The binder covers a surface near the N-terminus of a Uma2 family endonuclease from Actinospicaceae. The surface combines an exposed strand edge, neighbouring loops rich in proline and other nonpolar residues, and a short helical stretch. Every structure and binding outcome here comes from computation, and none has been measured.

Target sequence: MANDEEEWDMYAPVLPATPSDGWTLDNLPSDLPKHTELIRGALVMSPQKGWHLLVVRMLEHGLFSQAPNTYLVLREMAVRKSPRSAPEPDVSLVRAAAFELDKSIYLPEDIALAIEVVSPESEERDREDKPVMYAMMGIPGFWLVERGEDDAPVVYEHRLAGDRFKLVNTHVGRLVTDTPFPIDIPLHVPER

Starting binder: PITPPELFQVGRELLEEFEADEVVIYAVDYPNIEYVILFVDKDGDRWVLFIDKDGEQRLYKLPR

Here is the predicted structure of the unmutated complex.
Amino acid sequence: MANDEEEWDMYAPVLPATPSDGWTLDNLPSDLPKHTELIRGALVMSPQKGWHLLVVRMLEHGLFSQAPNTYLVLREMAVRKSPRSAPEPDVSLVRAAAFELDKSIYLPEDIALAIEVVSPESEERDREDKPVMYAMMGIPGFWLVERGEDDAPVVYEHRLAGDRFKLVNTHVGRLVTDTPFPIDIPLHVPER
Amino acid sequence: PITPPELFQVGRELLEEFEADEVVIYAVDYPNIEYVILFVDKDGDRWVLFIDKDGEQRLYKLPR
Repeated sequence: MANDEEEWDMYAPVLPATPSDGWTLDNLPSDLPKHTELIRGALVMSPQKGWHLLVVRMLEHGLFSQAPNTYLVLREMAVRKSPRSAPEPDVSLVRAAAFELDKSIYLPEDIALAIEVVSPESEERDREDKPVMYAMMGIPGFWLVERGEDDAPVVYEHRLAGDRFKLVNTHVGRLVTDTPFPIDIPLHVPER
Repeated sequence: PITPPELFQVGRELLEEFEADEVVIYAVDYPNIEYVILFVDKDGDRWVLFIDKDGEQRLYKLPR
């Protein structure tokens, strides 16, 4: 699959220089703004809108209420792919053994499920780049969540198969799956 | 030269002015350029902002 240098070319069409440029985990400014993540040497600022926030709350609460104590449900925690990439899933299932109160970055092996909630103005990054990135990291599960008709979320459940995510189910109205544990979450229009 | 808080403020202003979903900020080692910011506005037009080592901003619309 593509390495970080090939991924750089995908994100920076006007930047001819690649690996020596940009940010790394070692040179990030302190106090990054909320919803800012390191992707292939770039800092990506993507503030979230109300629908996104309410869907994240819905999924976080549903997962938290059903998760066995071997997992924690976290939001927007960086996962170290490389020194130049540490993406932040909107919601993650993190193996409880990896959790620490002062920890702000996790390793790919700590993550059982990464969830991305796509904004109302769809971004190609969330639908195409993030699945490739999380698959390269070896994360076993990936959910892509999009705004459906009547503003109810639609969940596209993926499972890692080799080096790619494979869609295994699409959930409308209700999210029911057994992986990584039994999950049954109503997918209704988000409430304030 | 601009500081990181000023850089992020530039990013916020671009998000607001252009109603963009995100901005992508590179620290670069180009002659006279310190930062490059890429974004797509609400109409789908792509933009690049160069910030030079004196902090001066130059904004360009990219071809589709």

In the starting model, the binder's first strand pairs with the target's, with backbone hydrogen bonds from binder Val23 and Ile25 to target Met45 and Leu43. The binder's first helix lies alongside, setting Leu7 against target Trp23 and Phe8 against target Pro29, Leu32, Pro33 and Leu43. Each variant makes its swaps in the parent, the best design up to that point, and is compared with it.

## F8W + V36P

With F8W + V36P, predicted binding is greatly reduced, and the variant is dropped. No reliable complex emerges, so there are no new contacts to inspect. Tryptophan might crowd the nonpolar patch under binder Phe8. Alternatively, although binder Val36 has no stable target contact, proline there removes a backbone NH and might disrupt the second strand. This pair cannot separate the two explanations.

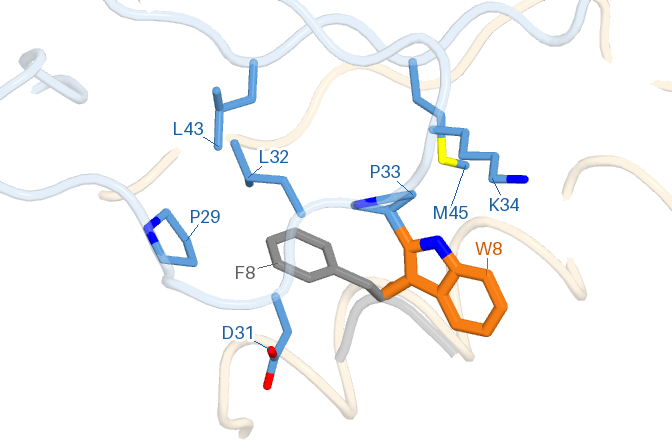
F8W near target Pro29, Leu32, Pro33 and Leu43, with the old side chain gray, the new one orange and target residues blue, as in every close-up. Only one of the repeated predictions is pictured each time, with dashes for its possible hydrogen bonds; the description keeps to bonds found in a majority of the models.

## L7V + R46A

L7V + R46A leaves predicted binding essentially unchanged, and the parent stays. The shorter valine no longer reaches target Trp23, while binder position 46 has no consistent contact before or after. The binder shifts and its Phe8 picks up target Met45, which may offset the lost packing.

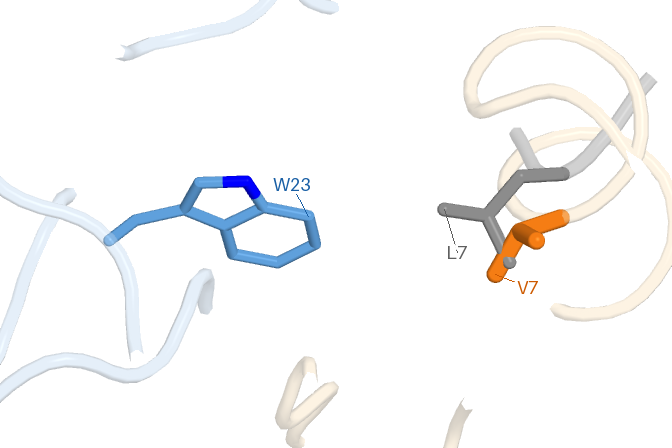
L7V beside target Trp23.

## L7I + F8R

Predicted binding is sharply reduced by L7I + F8R, and neither swap is kept. The model cannot place the binder with confidence. Since valine is tolerated at binder position 7, arginine is the likelier cause: it puts a charge where a phenyl ring rested on target Pro29, Leu32, Pro33 and Leu43.

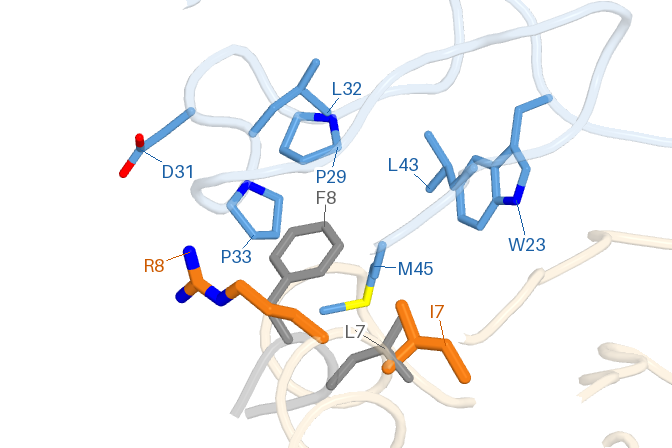
F8R and L7I with target Trp23, Pro29, Leu32, Pro33 and Leu43.

## P4Y + Y30I

P4Y + Y30I improves predicted binding and becomes the parent. Binder Pro4 touched only target Pro29; tyrosine keeps that contact and also lies against target Trp23, forming a hydrogen bond with it. In a binder loop, Tyr30 only grazed target Pro16, Ala17 and Asp21, whereas isoleucine settles on target Tyr11 and Val14.

The binder also repositions, bringing its Val48 onto target Trp8, and its Ile25 trades a backbone hydrogen bond to target Trp23 for packing. Both swaps add nonpolar contact, so either or both could explain the gain.

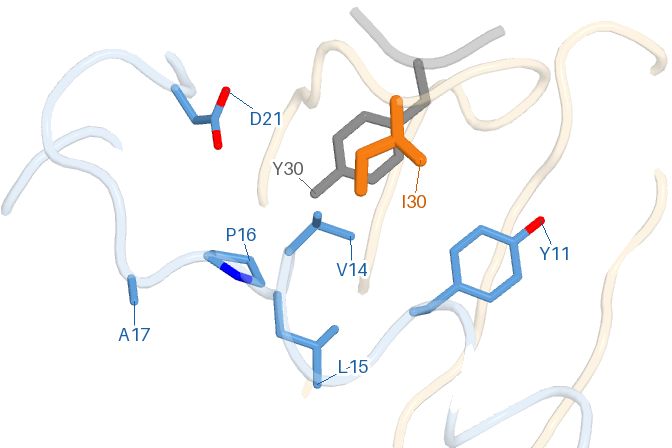
Y30I among target Tyr11, Val14, Pro16, Ala17 and Asp21.

## F8W + Y26V

For F8W + Y26V, predicted binding is about unchanged, so the parent is retained. The binder's new tryptophan covers the same patch as phenylalanine and adds hydrogen bonds to target Asp31. Valine at binder position 26 gives up the tyrosine's packing on target Pro16 and Ala42, so a gain and a loss may cancel. Because tryptophan fits here, V36P becomes the likelier cause of the first variant's result, although the parent differs.

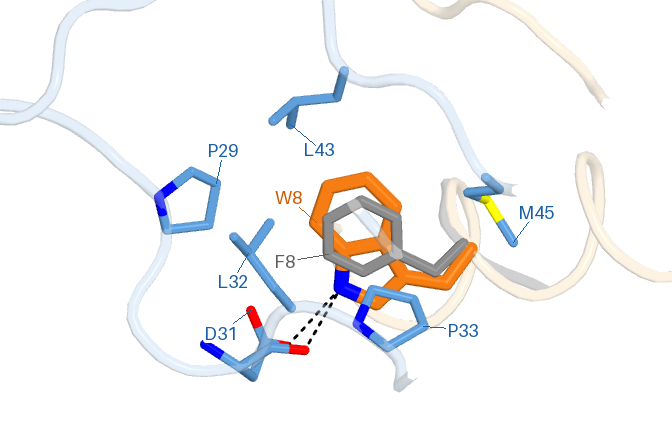
F8W with target Pro29, Asp31, Leu32, Pro33 and Leu43.

## R12Q + Y35R

R12Q + Y35R makes no appreciable difference to predicted binding and is not adopted. Binder position 12 only brushes the target with either side chain. At binder position 35, arginine rests on target Trp23 as tyrosine did, plausibly because its long chain and flat guanidinium group can also lie against an indole ring.

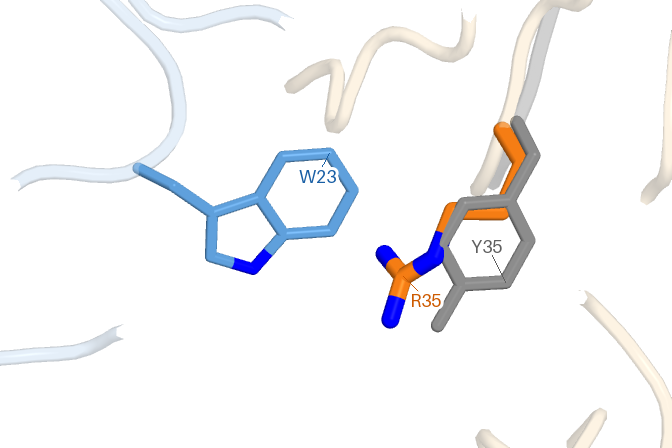
Y35R next to target Trp23.

## E22L + Y35F

Predicted binding is unchanged with E22L + Y35F, and the parent stands. Leucine loses binder Glu22's hydrogen bond to target Ser46 and salt bridge to target Arg125, but still touches target Val44 and Arg125. Those polar bonds may be worth little where water competes for them. Binder Phe35 maintains the contact with target Trp23, suggesting that the tyrosine hydroxyl is dispensable.

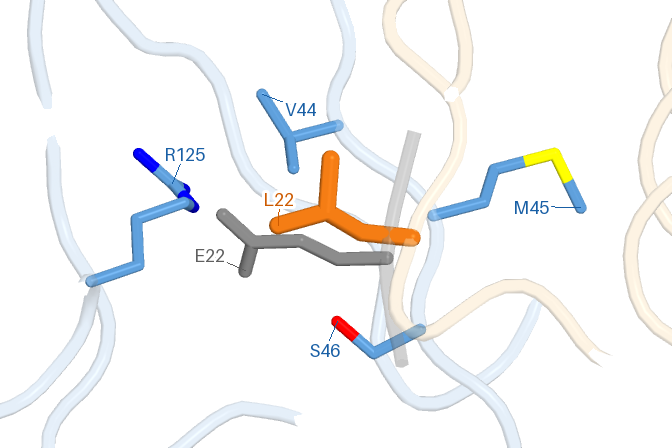
E22L near target Val44, Ser46 and Arg125.

## P31I + Y60M

The P31I + Y60M variant shows no real change in predicted binding and is set aside. Binder Pro31 only skimmed target Tyr11, and isoleucine finds no lasting contact. Methionine loses binder Tyr60's hydrogen bond to target Glu7 and its packing on target Glu7 and Trp8, which suggests that this edge of the interface contributes little.

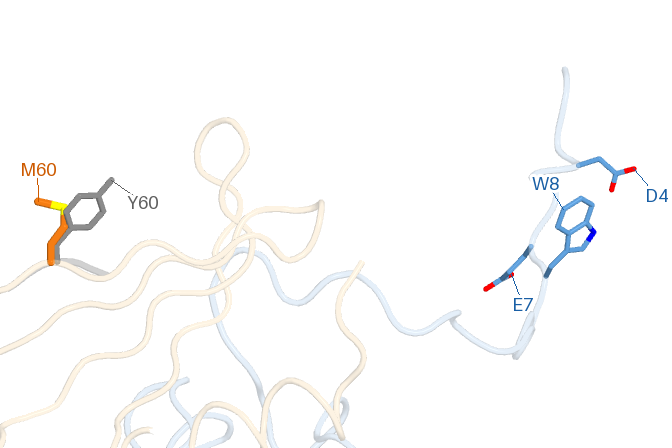
Y60M near target Asp4, Glu7 and Trp8.

## E22L + A27M

Combining E22L + A27M leaves predicted binding much as it was, so neither swap carries forward. Leucine again gives up the polar bonds to target Ser46 and Arg125. Binder Met27 retains alanine's contact with target Trp23 and adds packing and a backbone hydrogen bond with target Gly22. Binder Val48 meanwhile leaves target Trp8, and the exchanges bring no net benefit.

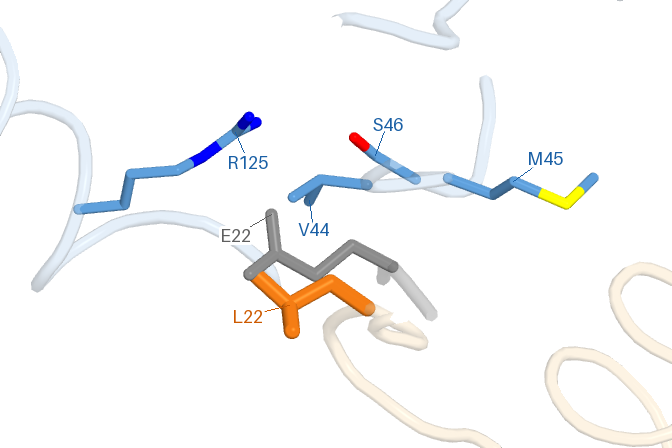
E22L alongside target Val44, Met45, Ser46 and Arg125.

## A27P + I30A

Predicted binding is improved by A27P + I30A, which becomes the new parent. Binder Pro27 packs against target Gly22 as well as Trp23 and makes a backbone hydrogen bond with that glycine. Alanine at binder position 30 surrenders most of isoleucine's contact with target Tyr11 and Val14. Nearby, binder Tyr26 moves from target Pro16 to Ala17, binder Val28 meets target Asp21, and binder Asp29 bonds to target Ser20.

Methionine made the same contacts as proline without a gain, so those alone are an unlikely explanation. Proline may stiffen the end of the strand, or the smaller alanine may let the loop settle closer; neither swap is tested alone.

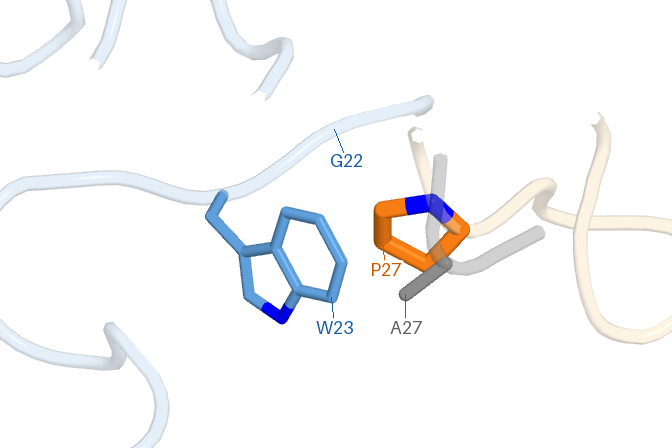
A27P against target Gly22 and Trp23.

## D29R + Y60K

D29R + Y60K leaves predicted binding roughly unchanged and is not kept. Despite the reversed charge, binder Arg29 still bonds to target Ser20 and Asp21, with backbone atoms involved in both cases. Lysine loses binder Tyr60's contacts with target Glu7 and Trp8, again at no evident cost. The hydrogen bond from binder Tyr4 to target Trp23 also disappears, so it seems not to be essential.

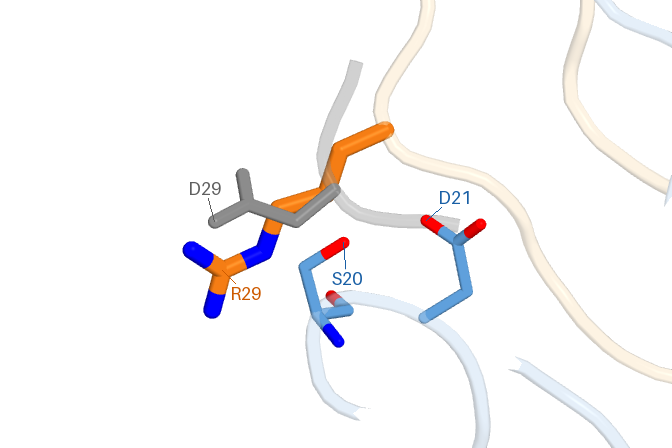
D29R beside target Ser20 and Asp21.

## Y4L + F8N

With Y4L + F8N, predicted binding is heavily reduced, and the parent remains. Binder Leu4 keeps target Pro29 but loses Trp23. Binder Asn8 touches target Pro33 and Met45, leaving Pro29, Leu32 and Leu43, and the backbone bond between binder Pro27 and target Gly22 goes too. Removing both rings probably leaves the helix poorly seated, with a small polar amide facing a greasy surface, but each swap's share is unknown.

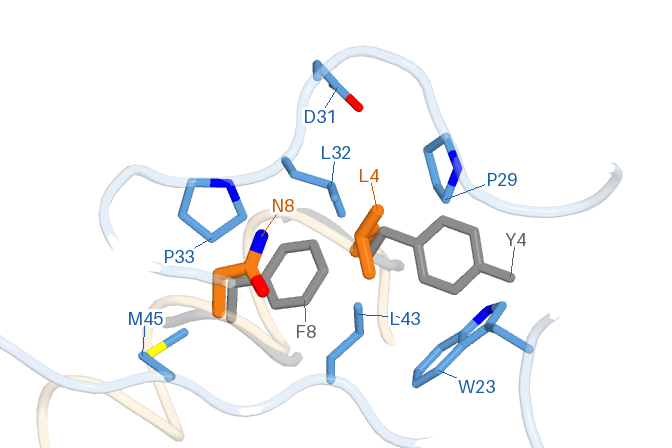
F8N and Y4L with target Trp23, Pro29, Leu32, Pro33 and Leu43.

## F8L + P27L

F8L + P27L reduces predicted binding and is discarded. Of the target residues under binder Phe8, leucine retains only Pro33. Binder Leu27 reproduces proline's contacts with target Gly22 and Trp23. The contacts therefore point to position 8, though losing proline's rigidity could also matter.

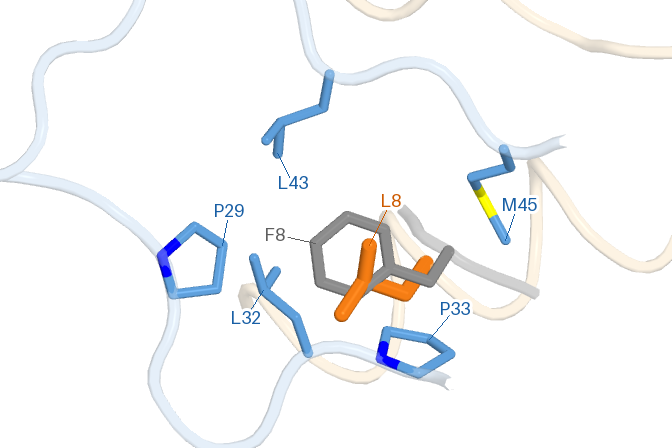
F8L facing target Pro29, Leu32, Pro33 and Leu43.

## E22S + F50Y

Predicted binding is effectively unchanged by E22S + F50Y, so the parent stays. Binder Ser22 still touches target Ser46, bonds to target Arg125, and removes a negative charge near target Glu123. Tyrosine loses binder Phe50's packing on target Trp8, Tyr11, Val14 and Leu15. The contacts do not explain why so broad a loss costs so little.

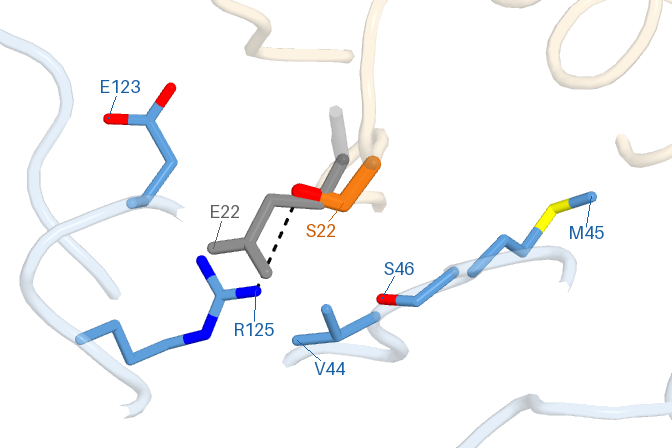
E22S near target Ser46, Glu123 and Arg125.

## F8I + R58Q

For F8I + R58Q, predicted binding is reduced, and both swaps are dropped. The binder shifts, and its Ile8 reaches target Pro33 and Met45 but not Pro29, Leu32 or Leu43. Glutamine loses binder Arg58's salt bridge to target Glu7 and its contact with target Tyr11. That bridge also vanished in D29R + Y60K without penalty, making the missing ring the more probable cause.

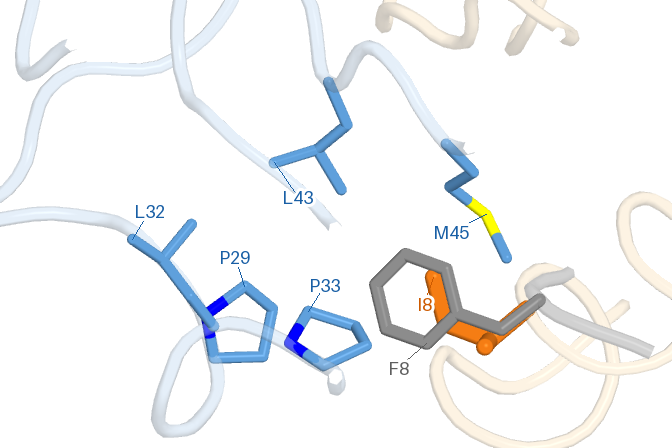
F8I with target Pro29, Leu32, Pro33, Leu43 and Met45.

## F8L + Y60F

F8L + Y60F also gives reduced predicted binding, leaving the parent in place. Binder Leu8 touches only target Pro33 and Met45, and binder Phe60 loses the contacts with target Glu7 and Trp8. Other swaps at position 60 shed those contacts harmlessly, so the leucine is probably responsible. Hydrophobicity alone seems insufficient at position 8, where a broad ring spans more of the patch.

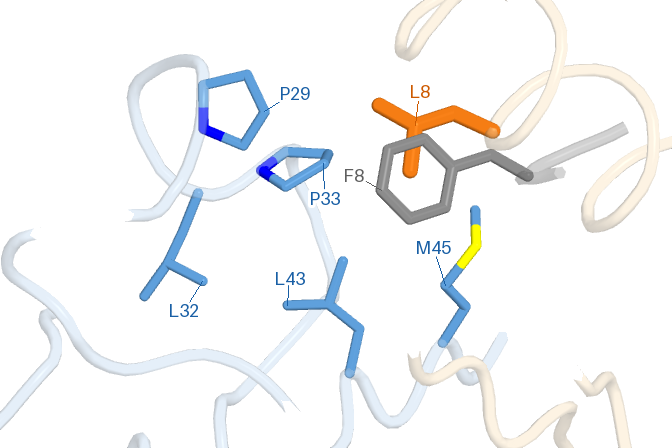
F8L near target Pro29, Leu32, Pro33, Leu43 and Met45.

## E22R + V23I

E22R + V23I leaves predicted binding about level, and the variant is not adopted. Binder Arg22 forms a salt bridge with target Asp126 but sits near the positive target Arg125, so this mixed surface may favor neither charge. Binder Ile23 preserves valine's packing and backbone hydrogen bond with target Met45, as expected of another branched residue suited to strands.

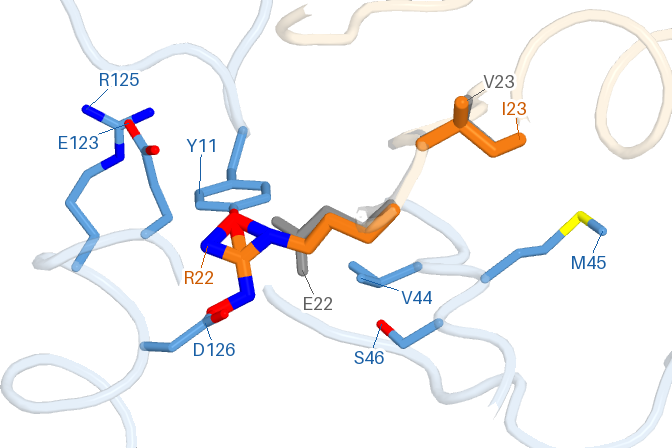
E22R and V23I with target Val44, Met45, Ser46, Arg125 and Asp126.

## D21N + V28L

Predicted binding is practically unchanged with D21N + V28L, and the parent is kept. Asparagine exchanges binder Asp21's salt bridge to target Lys49 for packing on target Glu121 and a hydrogen bond to its backbone, perhaps an even trade. Binder Leu28 makes less contact with target Asp21 than valine did.

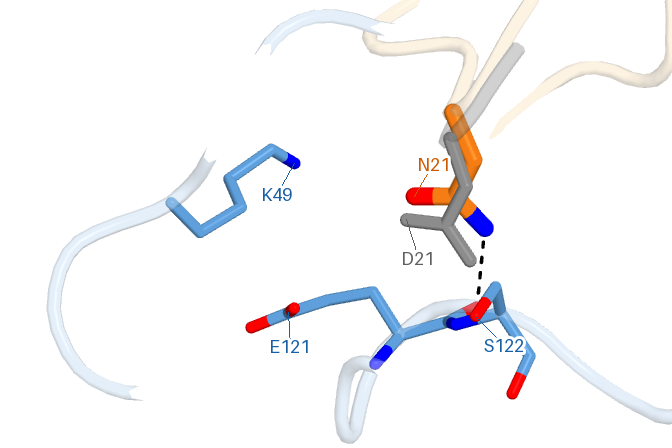
D21N near target Lys49, Glu121 and Ser122.

## The resulting design

The best design overall comes from the A27P + I30A variant and differs from the start by P4Y + A27P + Y30A. Its predicted binding is improved over the start, and its interface is modelled with confidence.

Final binder: PITYPELFQVGRELLEEFEADEVVIYPVDAPNIEYVILFVDKDGDRWVLFIDKDGEQRLYKLPR

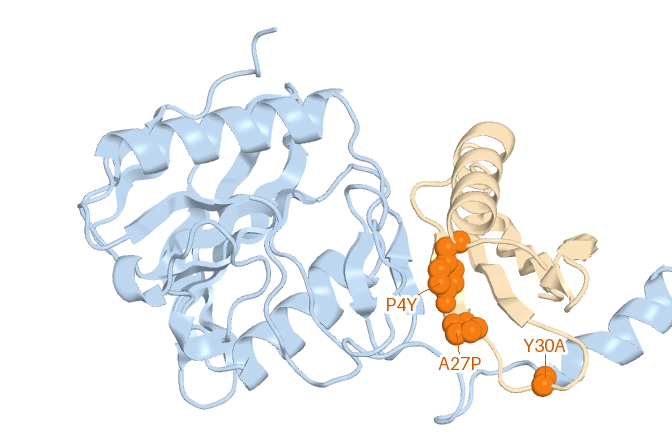
The final complex, with the target pale blue, the binder pale orange and side chains that differ from the start as orange spheres.

## What this target wants

Most clearly, the predictions favor a large aromatic side chain at binder position 8, spanning target Pro29, Leu32, Pro33 and Leu43. Phenylalanine serves, and tryptophan can be accommodated. Every variant with leucine, isoleucine, asparagine or arginine there has reduced predicted binding.

The favored design also pairs binder positions 23 and 25 with target Met45 and Leu43 through the backbone, using branched nonpolar residues. It sets binder Tyr4 and Pro27 against target Trp23 and has a small alanine at position 30, although these swaps are supported only in combination.

Binder positions 21, 22, 29, 35 and 60 tolerate the substitutions tried, and rearranging their charges or hydrogen bonds brings no predicted gain. The changes to avoid are removing the ring at position 8 and, probably, putting proline into the binder's second strand at position 36.